The starting design was a 68-residue minibinder set against an exonuclease domain-containing protein from Sporomusaceae.

Target sequence: MNSRSTNSRTQPVISQTFTAIDFETANHQRNSACQLGIVVVENGNIVDTQSWLIKPPSTTFTFTDIHGITYEVVKNQPSFQELWPTIQPYIGNQILAAHNATFDISVLRAVLSHYRLPAPEFQVIDSLAVARRIWPCLPNHKLNTVANHLNFQFQHHDAANDARACAEIILQAAKEVAASF

Starting design: MTKEQLERILKLARDFAAEQKAKGAKPYVKALYDKDNPEKGIFVAVMGVKEEDIKRFNEEIRAILDEN

The two are predicted to dock like this:
């Protein structure tokens, strides 16, 4: 069965065991990952946090004003291809969570495709879709808006902090569903 | 999602909880949905269940959503 048209489709199950991810990209190219953050959640507890700066395929940076990453920051960092053996165990056969997960999954697929690396299987939950359903009256459902509603504080806007915010959104959503009538 | 699909997912969720209890887990399974507007979708909170069983539950729900 070919499910490529639905491979970024989010799952309706909200659980307390998953891996939250967040990519930062250098430019509009989907393969331009320059940072990855992950947060591993087991039974409602964060048990691991990792972050990697990544040398993207191109030297073009158009989003530095958003994430603070320049080519100078990453020029001597490993490529995604070099990092993949370290990263793959966090992603393969896992339940992944991301905020606007279609974006992060498209980045993952594009960077794997660029380096001709096989894509692992995983399942996906989108914290944006979850937040829109659980807290529909917020002015928007951007990550920082939902995080602020939940009183989750970031010190810096980097991929690890964003992945943690995504994880907290999923965890709080599970509690809200459990408490509803 | 159709109303028929919603009803099947709700039954699947109840059956899943019963299966997990029979295996010795202490599952909590609760759905959030709008019965009058099933196109809005469903979320199912699942607690007290091992990851491999959550992944199987996800696959079963996806199978229902992929049917026409």
């Amino acid at each position: 069965m070919n499910s490529r048209s639905t491979n970024s489709r989010t799952q309706p199950v909200i659980s307390q065991t998953f891996t939250a991810i967040d990519f930062e990209t250098a430019n509009h190219q989907r393969n331009s990952a320059c940072q990855l953050g992950i947060v591993v959640v087991e039974n409602g507890n964060i048990v691991d946090t990792q972050s990697w700066l990544i040398k993207p395929p191109s030297t073009t940076f158009t989003f530095t004003d958003i994430h603070g990453i320049t080519y100078e920051v990453v020029k001597n960092q490993p490529s995604f291809q070099e990092l993949w053996p370290t990263i793959q165990p966090y992603i393969g056969n896992q339940i992944l969570a991301a905020h606007n997960a279609t974006f992060d999954i498209s980045v993952l697929r594009a960077v794997l495709s660029h380096y001709r690396l096989p894509a692992p299987e995983f399942q996906v939950i989108d914290s944006l879709a979850v937040a829109r359903r659980i807290w529909p009256c917020l002015p928007n459902h951007k990550l920082n808006t939902v995080a602020n509603h939940l009183n989750f504080q970031f010190q810096h806007h980097d991929a690890a902090n964003d992945a943690r915010a995504c994880a907290e959104i999923i965890l709080q959503a599970a509690k809200e569903v459990a408490a509803s009538f | 999602m159709t109303k028929e699909q919603l009803e099947r997912i709700l039954k699947l969720a109840r059956d899943f909880a019963a299966e997990q209890k029979a295996k010795g887990a202490k599952p909590y399974v609760k759905a959030l949905y709008d019965k009058d507007n099933p196109e809005k979708g469903i979320f199912v909170a699942v607690m007290g269940v091992k990851e491999e069983d959550i992944k199987r539950f996800n696959e079963e729900i996806r199978a229902i959503l992929d049917e026409n």

All structures and binding effects described here were predicted by computation rather than measured.

The binder's second strand paired with a target loop, V44 and V46 forming backbone hydrogen bonds along target P12 to I14. Binder F43 lay between that loop and target V130 and R133, while Y28, K30 and L32 of the first strand covered the helical target residues V177 and A178. The binder's second helix reached target N93, I95 and Q123 through K55 and formed a salt bridge from D66 to target R9.

## Trial 1: K30->V/I42->Y

K30->V/I42->Y scored far below the starting design and was dropped. Binder K30 had rested on target V177 and A178 and hydrogen-bonded to the S180 backbone, whereas binder loop residue I42 only grazed the target. The variant could not be placed reliably, and neither substitution can be blamed individually.

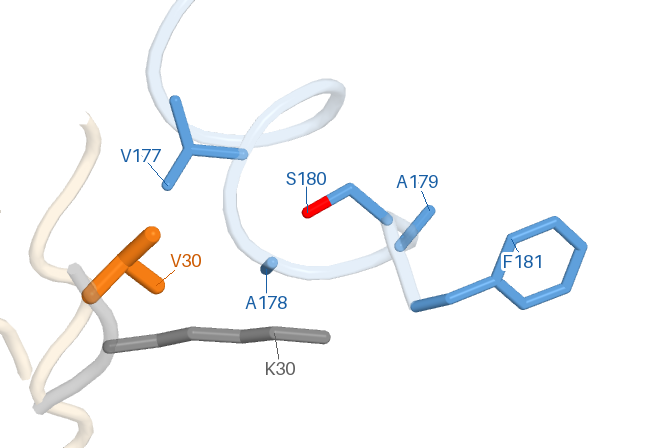
K30->V laid onto the earlier pose near target V177 to F181, with the old side chain gray, the new one orange and target residues blue. Here and below, any dashes link polar atoms that lie close in one sampled model; a bond that most other predictions lack is treated as absent in the text.

## Trial 2: K55->M

K55->M was predicted to strengthen binding greatly and gave the new running best. Lysine had touched target I95 and Q123 and hydrogen-bonded to the N93 backbone. Methionine gave up that bond but lay against N93, Q94, I95 and Q123, and binder E51 and F43 also gained contacts. A flexible, uncharged side chain may have fitted this patch more closely, at least in this design.

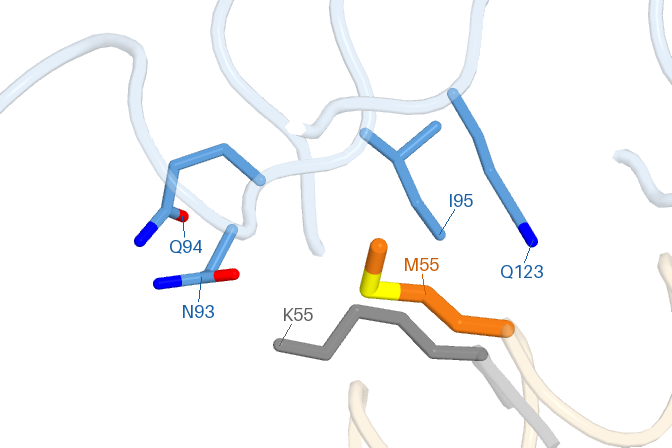
K55->M beside target N93, Q94, I95 and Q123.

## Trial 3: E51->K/M55->K

Computed binding went down sharply with E51->K/M55->K, so the running best stood. In the binder's second helix, K51 kept target T17 and hydrogen-bonded to Q94 but lost glutamate's contact with I95. Binder K55 again traded packing against target N93 and Q94 for a hydrogen bond. Undoing the previous substitution plausibly contributed, although the pair did not separate the effects.

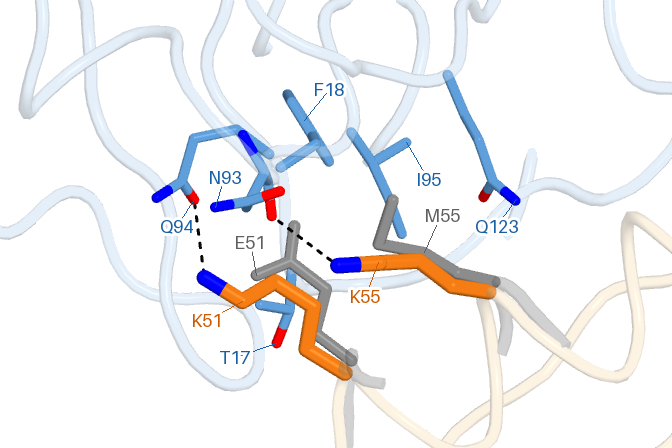
E51->K/M55->K with target T17, N93, Q94, I95 and Q123.

## Trial 4: V44->E

The V44->E variant was expected to be a far weaker binder than the running best and was discarded. Binder V44 had paired through its backbone with target P12 and I14, and no dependable pose emerged with glutamate. Valine favors strand geometry, so a charged residue with less of that preference may have disturbed the pairing.

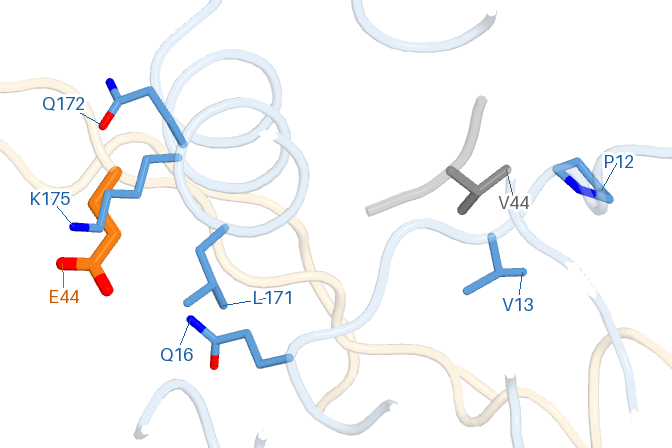
V44->E laid onto the earlier pose among target P12, V13, Q16, L171, Q172 and K175.

## Trial 5: E51->K

On its own, E51->K scored above the running best and was carried forward with M55. Glutamate had lain against target T17, Q94 and I95, with a hydrogen bond to the I95 backbone. Lysine retained T17 and bonded instead to Q94 and the N93 backbone, suggesting that a long hydrogen-bond donor suited this polar edge. The result also pointed to M55->K as the costly part of trial 3.

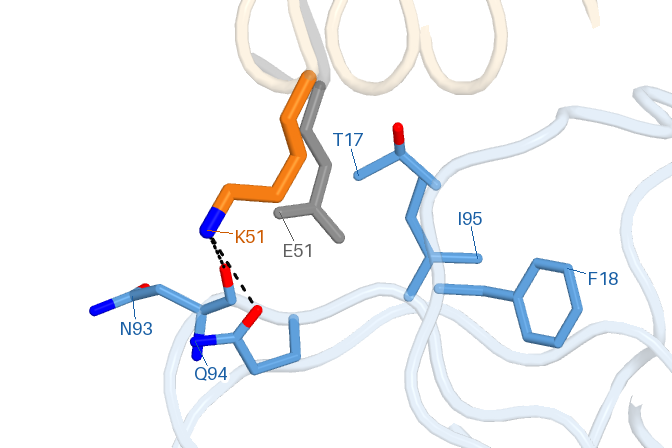
E51->K near target T17, N93, Q94 and I95.

## Trial 6: F43->L/E59->R

Predicted binding was stronger with F43->L/E59->R, and both substitutions entered the running best. On the second strand, leucine kept target I14 and V130, gave up P12, A129 and R133, and reached I134. Binder L65 meanwhile came to rest on target P12. Binder position 59 only brushed target Q123 before and after, which makes leucine's fit among nonpolar residues the likelier cause, though it was never tested alone.

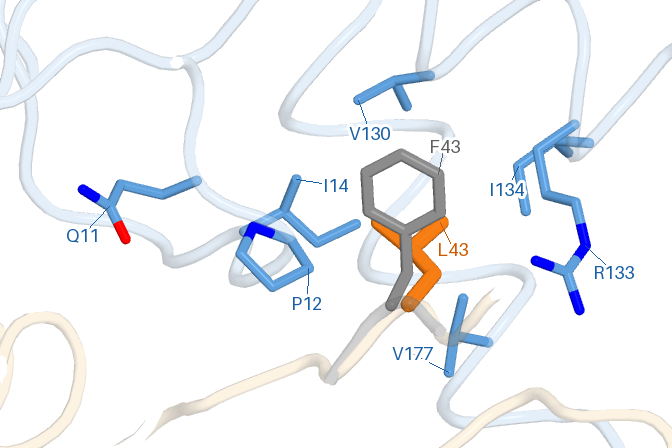
F43->L among target P12, I14, V130, R133 and I134.

## Trial 7: Q20->A/A45->V

Q20->A/A45->V left computed binding essentially unchanged and was not kept. Position 20, in the binder's first helix, made no lasting contact in either form. On the second strand, valine added target I14 and A174 to alanine's contact with V177, but binder Y28 lost its hydrogen bond to the target A178 backbone. The gain and loss may have offset each other.

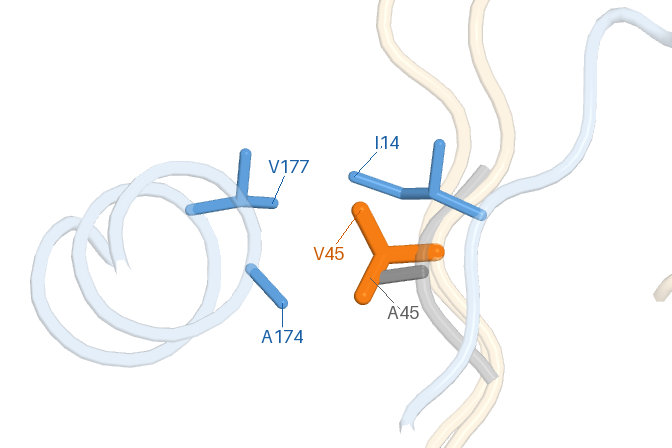
A45->V facing target I14, A174 and V177.

## Trial 8: L32->Y/F57->L

L32->Y/F57->L was predicted to weaken binding, and the running best remained. Binder Y32 spread over target R133, I134 and V177 but lacked the backbone hydrogen bond that L32 had made to R133. In the second helix, L57 touched target V13 as F57 had. Binder L43 and L65 lost target I14 and P12, respectively, so either change in side-chain size may have unsettled nearby packing.

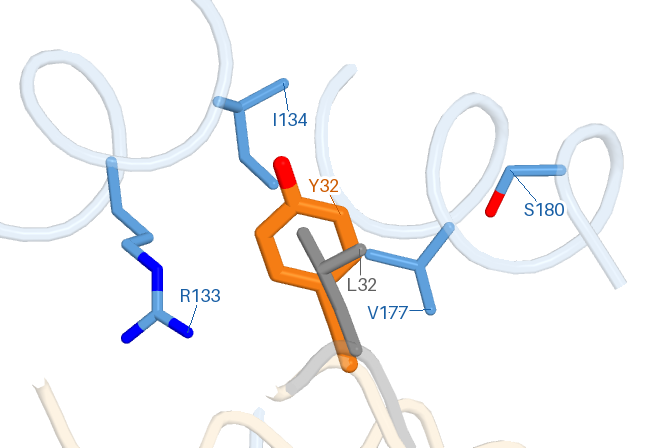
L32->Y beside target R133, I134, V177 and S180.

## Trial 9: A45->V/M47->F

A45->V/M47->F scored about level with the running best and was set aside. Binder V45 again reached target I14 and A174, and F47, on the same strand, added target A178 to methionine's contacts with Q16 and A174. Binder K30 gained hydrogen bonds, while I54 lost target S15. The extra nonpolar bulk brought no evident net benefit.

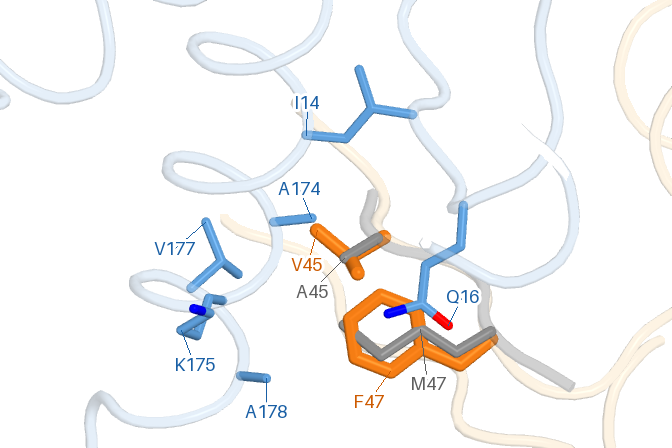
A45->V/M47->F with target I14, Q16, A174, V177 and A178.

## Trial 10: V44->Y/A45->M

With V44->Y/A45->M, computed binding went down, and neither substitution was retained. Binder Y44 preserved the backbone pairing and also touched target V13. Binder M45 extended from target V177 to I14, A174 and A178, while its neighbor M47 lost A174. Crowding along the strand is possible, but the mostly enlarged contacts did not clearly explain the decline.

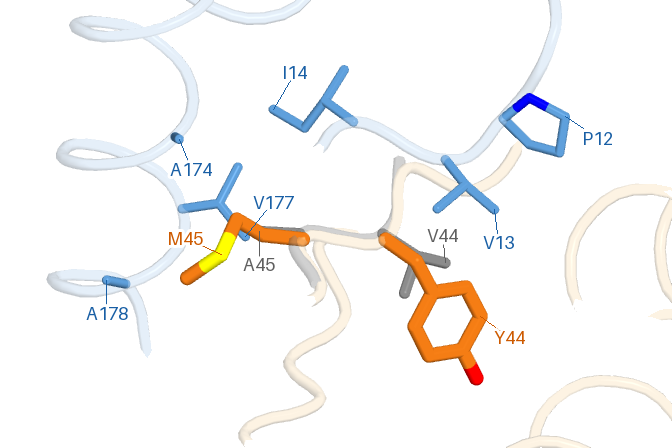
V44->Y/A45->M near target P12, V13, I14, A174, V177 and A178.

## Trial 11: R62->M

R62->M made no appreciable difference to predicted binding, so arginine stayed. In the binder's second helix, R62 had lain against the like-charged target R9 while hydrogen-bonding to the T10 backbone. Methionine touched target R9 and Q11, and binder N58 gained a hydrogen bond to Q11. Relief of charge repulsion may have been balanced by losing the bond to T10.

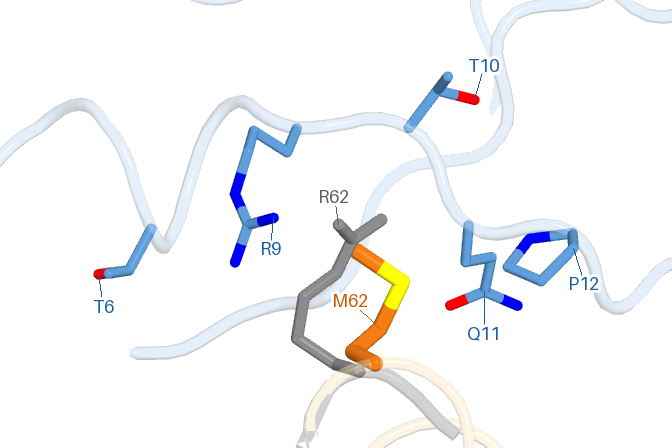
R62->M alongside target R9, T10, Q11 and P12.

## Trial 12: Y28->F/K30->F

Predicted binding was far weaker after Y28->F/K30->F, leaving the running best in place. Binder Y28 and K30 had hydrogen-bonded to the backbone of target A178 and S180, respectively, which phenylalanine side chains cannot do. No reliable bound arrangement was found. As in trial 1, K30 had become nonpolar, a suggestive parallel, although each variant carried another substitution.

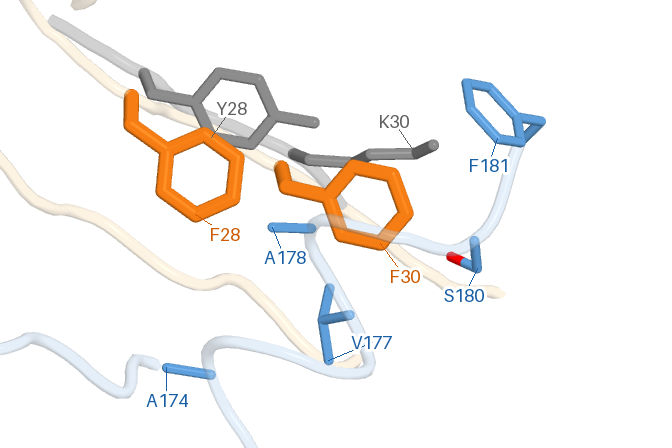
Y28->F/K30->F laid onto the earlier pose near target V177, A178, S180 and F181.

## Trial 13: Y28->V/L32->D

The Y28->V/L32->D variant was expected to be a stronger binder and became the running best. Binder D32 kept leucine's contact with target V177 and its backbone hydrogen bond to R133, and added a salt bridge to that arginine. Binder V28 lost tyrosine's hydrogen bond and scarcely reached target A178. The charge pairing is a plausible source of the gain, though it was not isolated, and the tyrosine was evidently dispensable here.

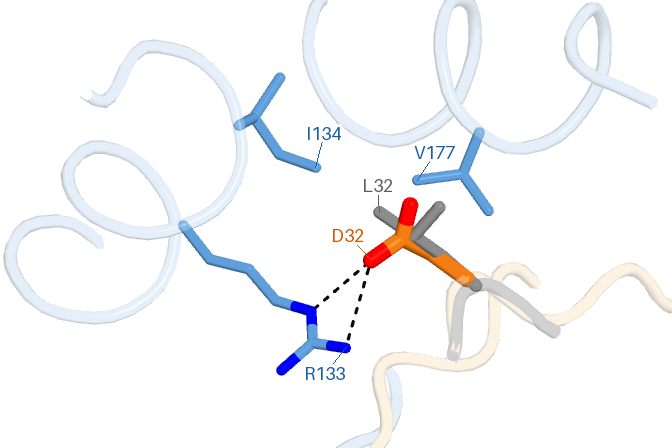
L32->D beside target R133, I134 and V177.

## Trial 14: A45->K

A45->K scored far below the running best and was rejected. Alanine had sat against target A174 and V177. Lysine kept both and hydrogen-bonded to the A174 backbone, but the binder shifted and its K30 came away from target V177. This nonpolar site probably could not accommodate a long, charged side chain without rearranging.

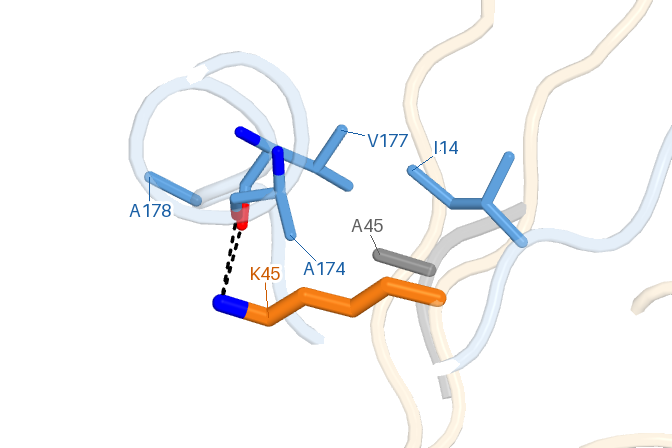
A45->K among target I14, A174, V177 and A178.

## Trial 15: M55->K

Computed binding held roughly steady with M55->K, and the running best kept methionine. As before, lysine touched target I95 and Q123 and replaced packing against N93 and Q94 with a hydrogen bond to the N93 backbone. These contacts did not explain why the exchange mattered so much less than in trials 2 and 3. The substitutions adopted since then may have reduced the binder's dependence on this position.

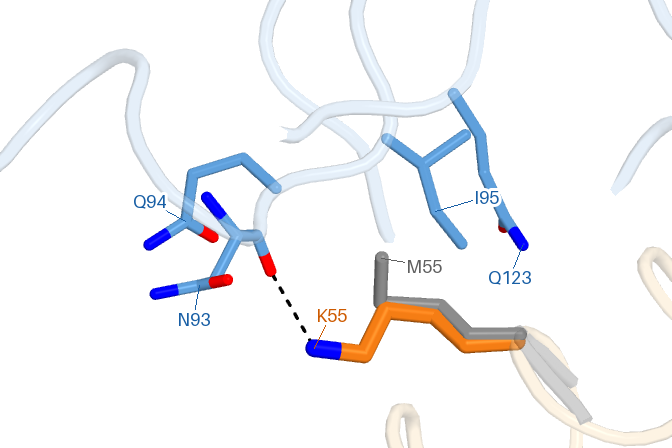
M55->K beside target N93, Q94, I95 and Q123.

## Trial 16: K51->I

K51->I scored on a par with the running best and was not adopted. Isoleucine lost lysine's hydrogen bonds to target N93 and Q94 but lay against T17, Q94 and I95. Nonpolar packing apparently compensated for the polar contacts.

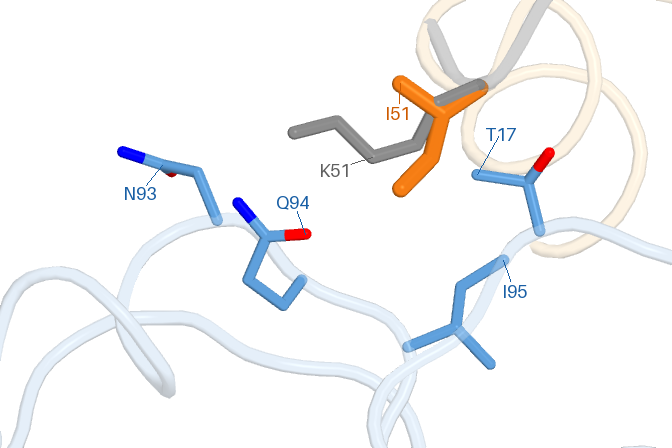
K51->I near target T17, N93, Q94 and I95.

## The best design and the target's preferences

The best design overall came from trial 13. It carried Y28->V/L32->D/F43->L/E51->K/K55->M/E59->R, had a confidently modelled interface and scored far above the start.

Final design: MTKEQLERILKLARDFAAEQKAKGAKPVVKADYDKDNPEKGILVAVMGVKKEDIMRFNREIRAILDEN

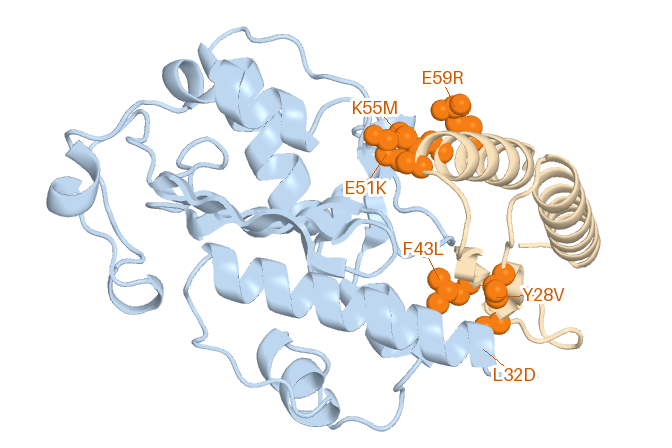
The final complex, with the target pale blue, the binder pale orange and side chains that differ from the start as orange spheres.

The predictions favored a binder that paired its strand backbone with target P12 to I14 through V44 and V46. Around that pairing, they favored nonpolar binder side chains of suitable size: leucine at 43 against target I14, V130 and I134, alanine or valine at 45 against A174 and V177, and methionine at 47, where phenylalanine was also tolerated. On the first strand, the preferred design placed aspartate at 32 opposite target R133 and kept lysine at 30 over V177 and A178. Support for binder L43, D32 and K30 came only from paired substitutions.

On the binder's second helix, the predictions favored lysine or isoleucine over glutamate at 51, and methionine at 55 against target N93 to I95 and Q123, although its advantage over lysine depended on the rest of the design. The clearest things to avoid were glutamate at binder position 44 and lysine at 45, both charges in the paired strand. Paired substitutions also argued against a nonpolar residue at 30, bulky residues at both 44 and 45, and tyrosine at 32 combined with leucine at 57.